Editing a helical minibinder against Chalcidoidea acylphosphatase

This site on acylphosphatase from Chalcidoidea asks a binder to cover a mixed surface. Aromatic and aliphatic side chains on the target's helices lie beside acidic and basic ones, polar amides and a short loop. The chemical problem is to bury the nonpolar parts while leaving the polar groups either a partner or access to water. All structures and effects on binding described here come from computation, and none has been measured.

Target sequence: MASDDPLAHEPLVSVEFEVYGKVQGCSFTKYVRELCQRLGIVGWVKNSKTGTIVGKMQGPQALIDQMAQWLSTVGSPESEIHHCEFKDLCTVTKPGYKGFAVRF

Starting minibinder, 84 residues: MEEGGGESEEERLERAIRRERIKIRLLSGFIKYDIQRIELLLKEPDLSIESIEEIIDIIEFIIGFARQKRKFEKILIELLRRRQ

Folding the sequences together gives this model.
């Protein structure tokens, strides 16, 4: 347990995100789920009704920073990211989700 | 708000170059990770159909990341031309 990842003892960060741009219809949510799952980040992501990608992610600070960088700069293939907003940034004592899921 | 306050044109160019290098580094890391996953699956004595299907899915991610990396490398090359 403790030997798996030294970052497992870091405070957990929780943040909501909204990605603006040409971001729907390009498998964005599939890539978010894949990358979050490989990083051990929990939460959810969905296509919003206004054409953005929205979600919430929780995990160690360093991994949340890496994911935030991907959301803000790289995105899924064929996406065009205009900007990404982050809100409700806080620390939590335990994860609020069991894994990472795509929502509808 | 978008003041470039105190940031010169040269500093903006260097920041753009750094951002492209970061994107390329992230994508290279994802590709390396995916190759390592394939290597682990290939250690199975009898490569199961489930493992083969997982390898196919991993390869599709590698293809997407590689296309993005190529796009960002073209952008980086253009930015480096401006620096001259």
């Amino acid at each position: 347990m403790a030997s798996d990842d030294p970052l497992a003892h870091e405070p957990l960060v929780s943040v909501e995100f909204e990605v603006y741009g040409k971001v729907q219809g390009c498998s964005f949510t599939k890539y978010v789920r894949e990358l979050c799952q490989r990083l051990g980040i929990v939460g959810w992501v969905k296509n919003s009704k206004t054409g953005t990608i929205v979600g919430k992610m929780q995990g160690p600070q360093a991994l949340i920073d890496q994911m935030a960088q991907w959301l803000s700069t790289v995105g899924s293939p064929e996406s065009e990211i205009h900007h990404c907003e982050f809100k409700d940034l806080c620390t939590v004592t335990k994860p609020g989700y069991k894994g990472f899921a795509v929502r509808f | 708000m978008e003041e470039g306050g105190g940031e010169s044109e040269e500093e903006r160019l260097e920041r753009a170059i750094r951002r492209e290098r970061i994107k390329i580094r992230l994508l290279s890391g994802f590709i390396k990770y995916d190759i390592q996953r394939i290597e682990l699956l290939l250690k199975e004595p009898d490569l199961s159909i489930e493992s083969i299907e997982e390898i196919i899915d991993i390869i599709e991610f590698i293809i997407g990341f590689a296309r993005q990396k190529r796009k960002f490398e073209k952008i980086l090359i253009e930015l480096l031309r401006r620096r001259q």

Two binder helices form the starting interface. On the first, Ile22 and Leu26 lie against target Gln69, Lys23 and Leu27 meet target Val74, Phe30 rests on target Leu35 and Trp70, and Tyr33 and Asp34 engage target Arg38. On the second, Phe61 and Phe65 share target Tyr31, while Gln68 reaches the target loop from Gly75 to Pro77. All edits are in the binder, and each mutant is compared with its parent, the best design so far.

Mutant 1. p.Ile22Val + p.Leu27Phe is far inferior by the score. In the parent, these first-helix residues meet target Gln69 and Val74, respectively. One edit shortens a side chain and the other introduces a rigid ring, so lost packing and crowding are both plausible. The mutant cannot be placed reliably on the target, leaving the cause open.

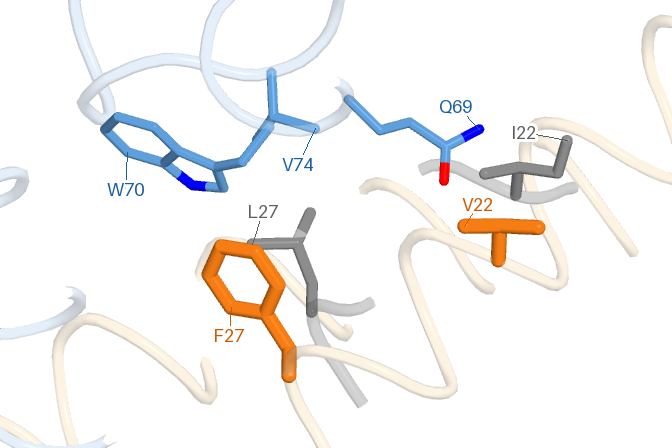
Close-up of p.Ile22Val + p.Leu27Phe, with old side chains in gray, new ones in orange, and target Gln69, Trp70 and Val74 in blue. In every panel, a dashed line is a polar contact in that particular model; only those that persist from model to model count as bonds in the text.

Mutant 2. p.Phe65Gln is about level with the parent by the score and is not kept. The second-helix ring lies against target Tyr31, whereas glutamine only grazes target Leu35. Meanwhile binder Phe30 gains contact with target Leu39, and binder Phe61 with target Leu35, which may compensate for the missing ring.

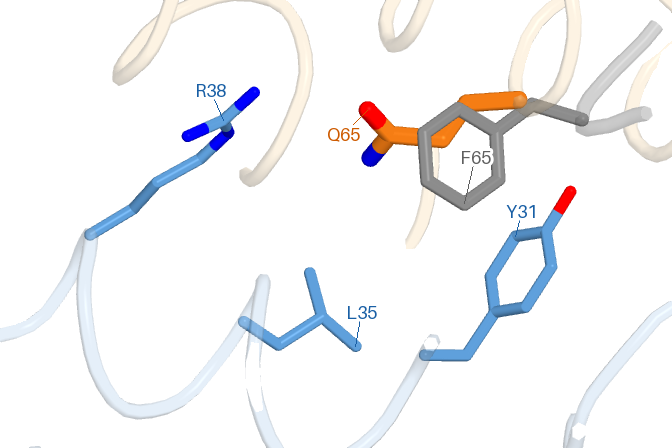
The p.Phe65Gln edit with target Tyr31, Leu35 and Arg38.

Mutant 3. p.Glu60Tyr + p.Phe61Asn is strongly disfavored by the calculation, and no dependable binding arrangement emerges. Binder Glu60 has no persistent partner, but its second-helix neighbor Phe61 spans target Lys30, Tyr31 and Glu34. Replacing that broad nonpolar face with a small amide is the likelier cause, although the edits are not separated.

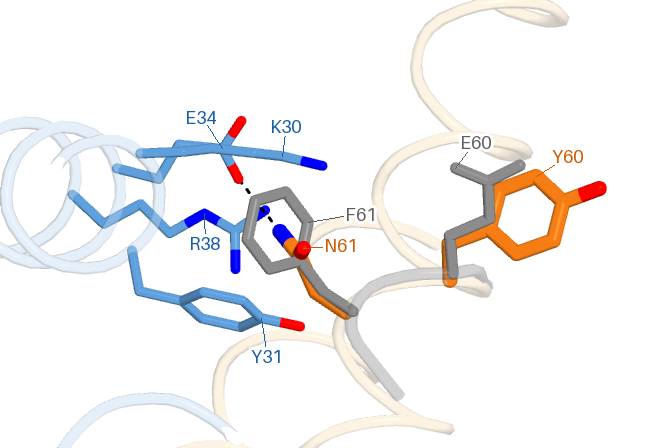
Target Lys30, Tyr31, Glu34 and Arg38 shown with p.Glu60Tyr + p.Phe61Asn.

Mutant 4. With p.Lys23Phe + p.Glu60Asp, the design is far inferior by the score. Binder Lys23 packs against target Thr73 and Val74, presumably through its flexible methylene chain, which a ring may imitate poorly. Aspartate at binder position 60 could also weaken the second helix. The mutant's placement is too uncertain to check either idea.

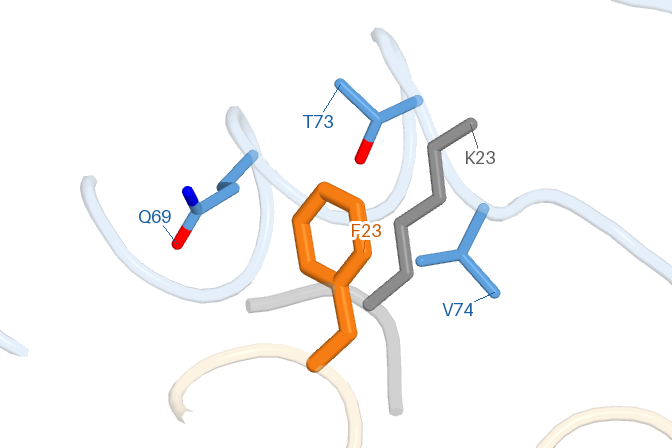
The p.Lys23Phe edit with target Gln69, Thr73 and Val74.

Mutant 5. p.Gln68Arg + p.Phe72Met is heavily disfavored by the calculation. Binder Gln68 hydrogen-bonds to the backbone of target Gly75 and Ser76 and rests on Pro77. Arginine instead bonds to the target backbone at Val74, Ser76 and Ser79 and gives up the proline. Farther along the second helix, position 72 shifts its faint contact from target Val74 to Thr73. New hydrogen bonds evidently do not guarantee a predicted gain.

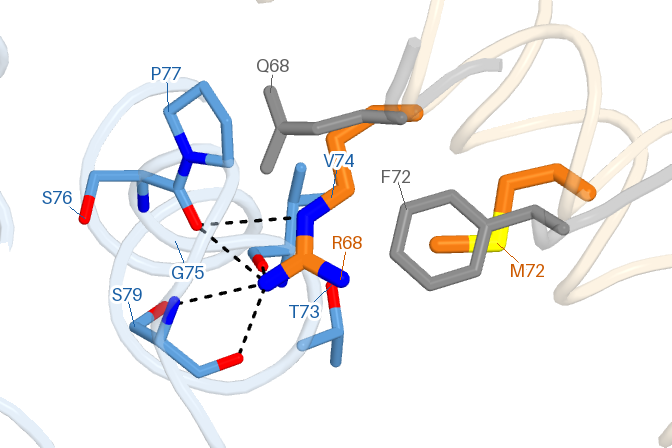
Close-up of p.Gln68Arg + p.Phe72Met with target Thr73 through Pro77 and Ser79.

Mutant 6. p.Arg19Lys + p.Leu27Arg is far inferior by the score and yields no trustworthy complex. Binder Arg19 only brushes target Ser72 and Thr73, and lysine preserves its charge. Suspicion therefore falls more on binder position 27, where a charged side chain replaces the leucine covering nonpolar target Val74.

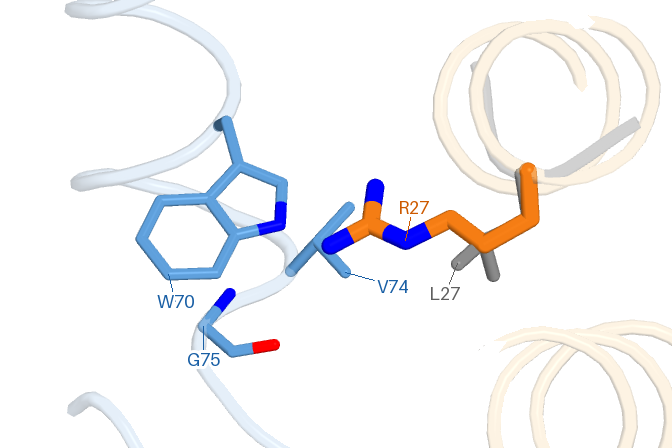
The p.Leu27Arg edit, laid onto the parent's pose, with target Trp70, Val74 and Gly75.

Mutant 7. The pair p.Leu27Val + p.Gln68Phe is strongly disfavored by the calculation. Valine has less reach toward target Val74 than leucine, and a phenyl ring cannot reproduce glutamine's hydrogen bonds to the target loop. Either loss could matter, but the mutant has no reliable position from which to read new contacts.

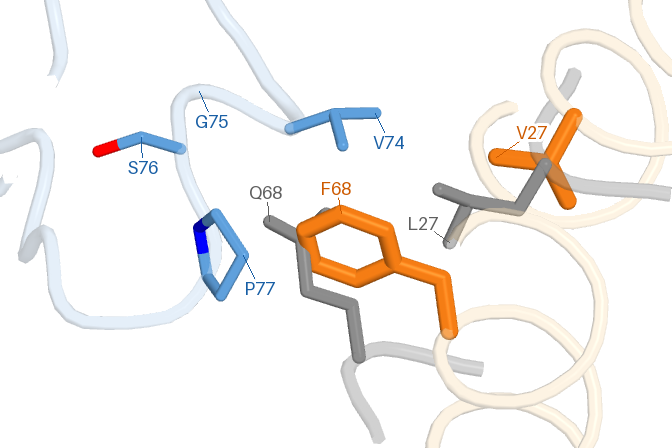
Target Val74, Gly75, Ser76 and Pro77 shown with p.Leu27Val + p.Gln68Phe.

Mutant 8. p.Leu26Ile + p.Phe72Tyr is inferior by the score. Binder Leu26 touches target Gln66 and Gln69, while isoleucine retains only Gln69. At binder position 72, either ring just skims target Val74. The lost contact suggests that leucine's branching fits better, though the added tyrosine hydroxyl may also carry a cost.

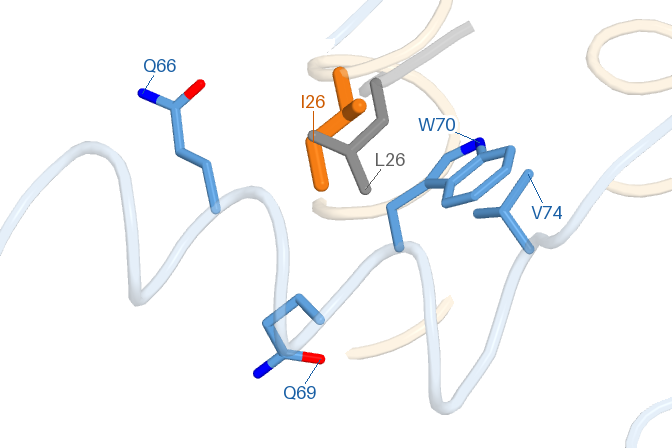
The p.Leu26Ile edit with target Gln66, Gln69, Trp70 and Val74.

Mutant 9. p.Phe30Ile + p.Phe61Ile is sharply disfavored by the calculation. Binder position 30 keeps target Leu35 but loses Trp70, and position 61 leaves target Lys30, Tyr31 and Glu34 for Arg38. Both replacements remain hydrophobic, which suggests that reach and shape matter at one or both positions.

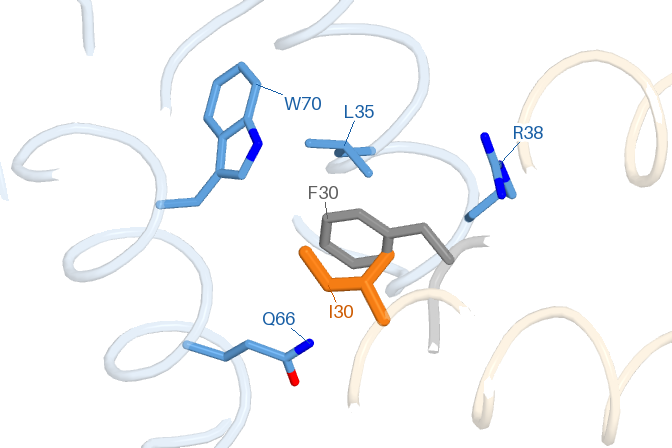
Close-up of p.Phe30Ile with target Leu35, Arg38, Gln66 and Trp70.

Mutant 10. p.Arg37Asp + p.Phe61Asp is far inferior by the score. First-helix position 37, previously without a stable partner, gains a salt bridge to target Arg38. Binder Asp61 pairs with target Lys30 and still touches Tyr31, but sits near the negative charge of target Glu34. Repulsion and lost nonpolar coverage may outweigh the new ion pairs.

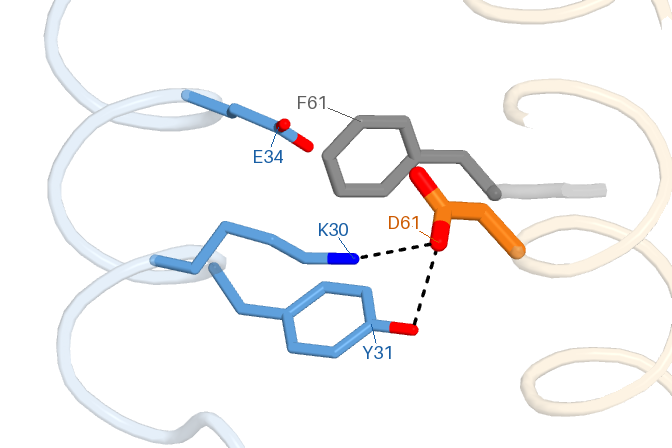
The p.Phe61Asp edit with target Lys30, Tyr31 and Glu34.

Mutant 11. p.Leu27Ile + p.Phe65Tyr is neither favored nor disfavored by the calculation, so the parent stays. Isoleucine makes lighter contact with target Val74 than leucine does, while tyrosine preserves the ring's packing on target Tyr31. Together these conservative edits appear tolerated.

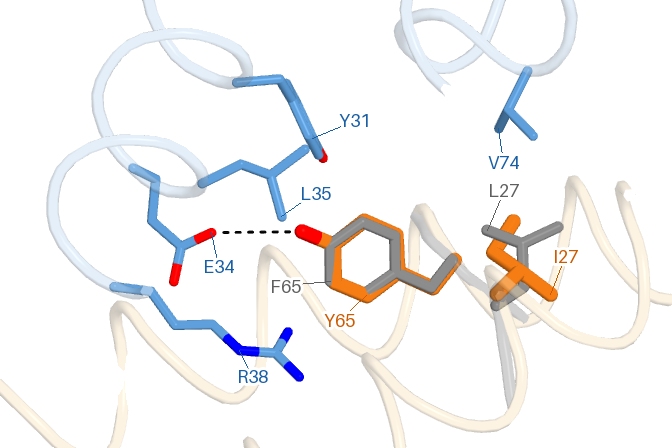
Close-up of p.Leu27Ile + p.Phe65Tyr with target Tyr31, Leu35 and Val74.

Mutant 12. On its own, p.Phe72Met is inferior by the score. Methionine settles against target Val74, which phenylalanine only grazes, so the contacts do not explain the decline. The larger drop in mutant 5 suggests that p.Gln68Arg adds a penalty of its own there.

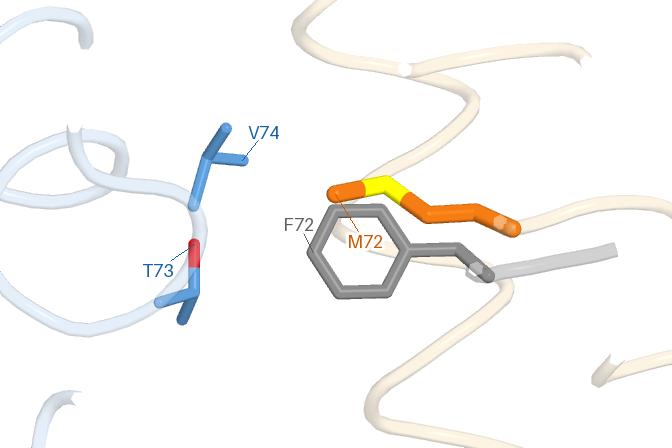
The p.Phe72Met edit with target Thr73 and Val74.

Mutant 13. p.Arg37Tyr is superior by the score and becomes the parent. Binder Arg37 makes no lasting target contact, whereas tyrosine lies against target Arg38. An aromatic ring suits arginine's methylene chain and flat guanidinium group, and removing a nearby positive charge may also help. Here the gain belongs to a single edit.

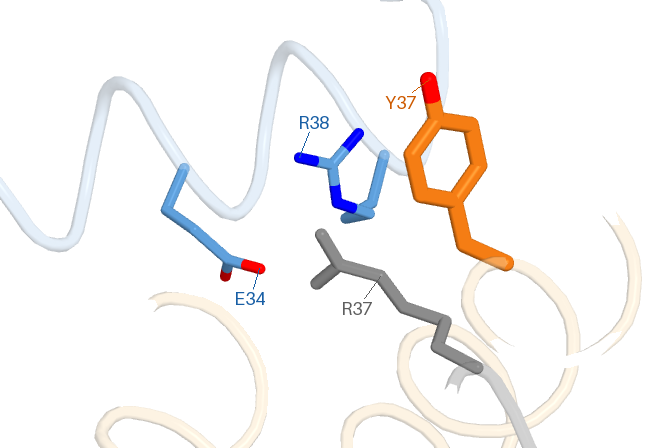
Target Glu34 and Arg38 shown with p.Arg37Tyr.

Mutant 14. p.Leu26Tyr + p.Tyr37Trp is strongly disfavored by the calculation. Both edits enlarge first-helix residues that already have partners: target Gln66 and Gln69 for Leu26, and target Arg38 for Tyr37. Crowding is a reasonable guess, but the mutant gives no credible complex in which to locate it.

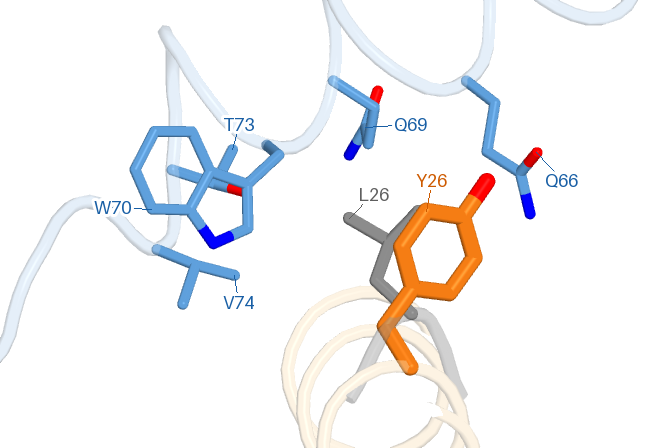
The p.Leu26Tyr edit with target Gln66, Gln69, Trp70, Thr73 and Val74.

Mutant 15. p.Ile22Ser + p.Asp34Glu is favored by the calculation, and both edits carry forward. In this parent, binder Ile22 scarcely reaches target Gln69, while serine hydrogen-bonds to it. Binder Glu34 keeps aspartate's salt bridge to target Arg38 and adds packing against target Glu34 and Arg38, although the two acids remain close. Better polar matching, longer reach or both may account for the gain.

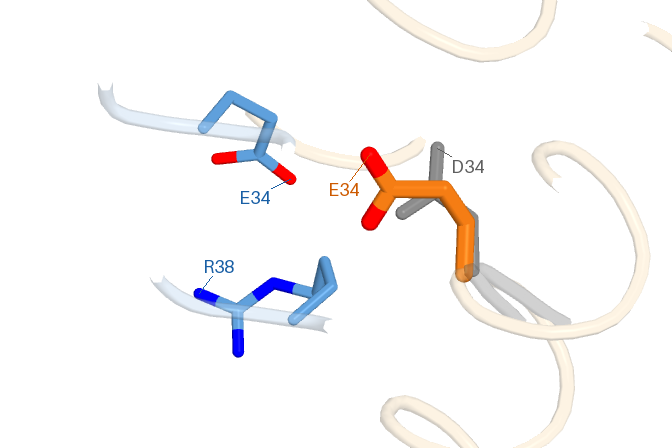
Close-up of binder p.Asp34Glu with target Glu34 and Arg38.

Mutant 16. p.Tyr33Leu + p.Ile58Leu is superior by the score and replaces the parent. On the first helix, both the parent's Tyr33 and the new leucine meet target Leu39. On the second, position 58 barely reaches target Glu34 before or after, and elsewhere binder Phe30 loses target Gln66. These contacts leave the gain unexplained, though leucine's strong preference for helices may contribute.

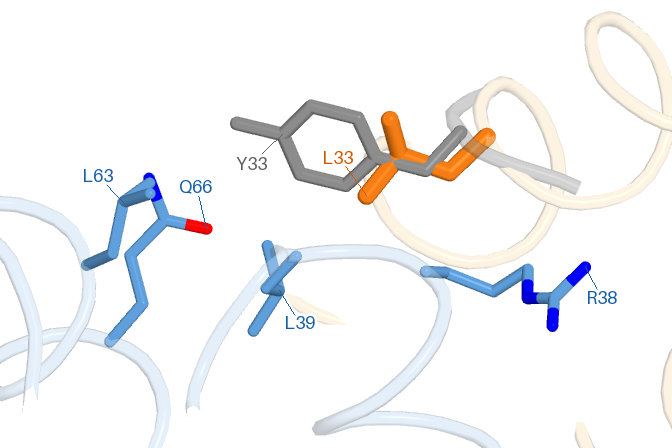
The p.Tyr33Leu edit with target Arg38, Leu39, Leu63 and Gln66.

Mutant 17. p.Glu34Asn is disfavored by the calculation. The neutral amide removes the like-charge pairing with target Glu34 and hydrogen-bonds to it, and binder Glu54 gains a salt bridge to target Arg38. However, glutamate's packing on target Glu34 and Arg38 disappears, and binder Leu33 loses target Leu39. That packing seems worth more than the relief from repulsion.

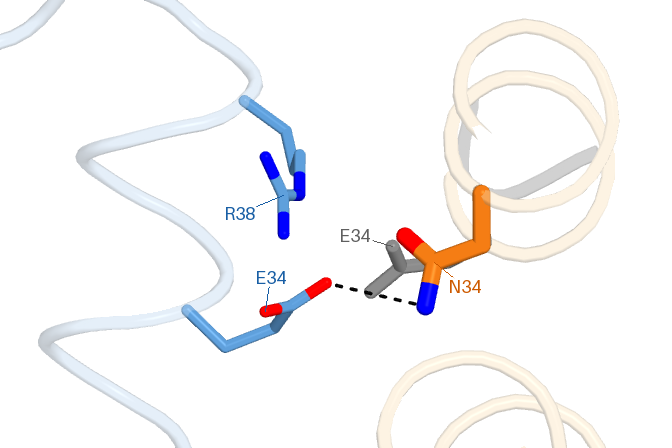
Target Glu34 and Arg38 shown with binder p.Glu34Asn.

Mutant 18. p.Leu47Phe + p.Phe61Met roughly ties with the parent by the score and is not adopted. Binder position 47 lies in a loop and has no regular target contact in either form. Methionine preserves the contacts of binder Phe61 with target Lys30, Tyr31 and Glu34, and binder Leu58 now rests on target Glu34. A long, flexible nonpolar chain can apparently stand in for the ring.

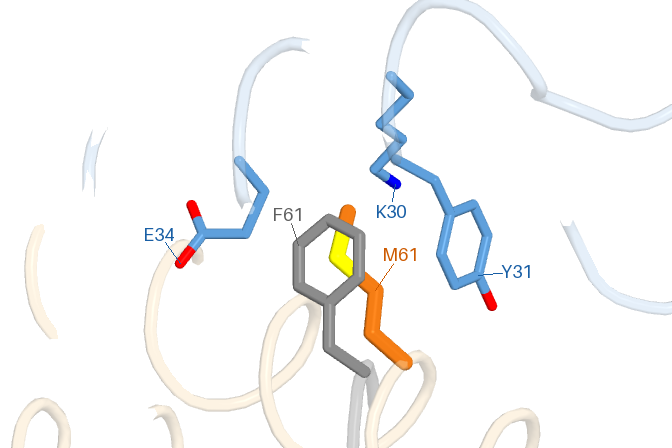
The p.Phe61Met edit with target Lys30, Tyr31 and Glu34.

Mutant 19. For p.Arg19Met + p.Phe61Met, the calculation shows no clear preference, and the parent stands. Binder Met19 packs against target Thr73, which arginine only brushes, and Met61 again keeps the ring's partners. Binder Asp57 gains a salt bridge to target Lys30 and binder Leu58 meets target Glu34, yet these additions bring no net predicted benefit.

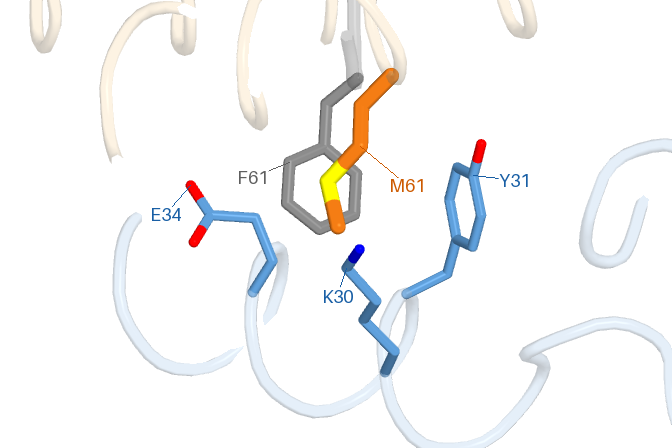
Close-up of p.Phe61Met beside target Lys30, Tyr31 and Glu34.

The best design overall is mutant 16, which carries p.Ile22Ser + p.Tyr33Leu + p.Asp34Glu + p.Arg37Tyr + p.Ile58Leu. It is far superior to the starting design by the score, and its interface is predicted with confidence.

Final sequence: MEEGGGESEEERLERAIRRERSKIRLLSGFIKLEIQYIELLLKEPDLSIESIEEIIDLIEFIIGFARQKRKFEKILIELLRRRQ

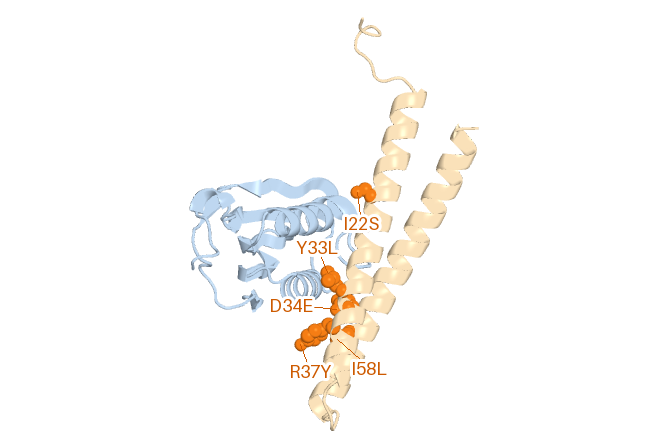
The whole final complex, with the target in pale blue, the binder in pale orange and side chains that differ from the start as orange spheres.

The predictions favor a binder with a closely fitted nonpolar center. On its first helix, Leu26 covers target Gln66, Gln69 and Trp70, Phe30 covers target Leu35 and Trp70, and Lys23 and Leu27 share target Val74. On its second, position 61 appears to need a nonpolar side chain able to span target Lys30, Tyr31 and Glu34, either phenylalanine or methionine. Binder position 65 is more permissive, accepting glutamine or tyrosine, and position 27 tolerates isoleucine in the pairing tried.

Around that center, the predictions favor binder Gln68 at the target loop, Phe72 beside target Val74, and Tyr37 and Glu34 packed against target Arg38. Single edits support the choices at binder positions 34, 37 and 72. Binder Ser22, bonded to target Gln69, and the leucines at binder positions 33 and 58 are supported only as parts of paired edits.

The calculation disfavors designs with asparagine, aspartate or isoleucine at binder position 61, aromatic rings at 23, 26 or 27, isoleucine at 26 or 30, valine or arginine at 27, and arginine or phenylalanine at 68. Each of these comes with a second edit, so individual blame remains an inference. On this target, the predictions argue against giving up fitted packing merely to add a salt bridge or hydrogen bond.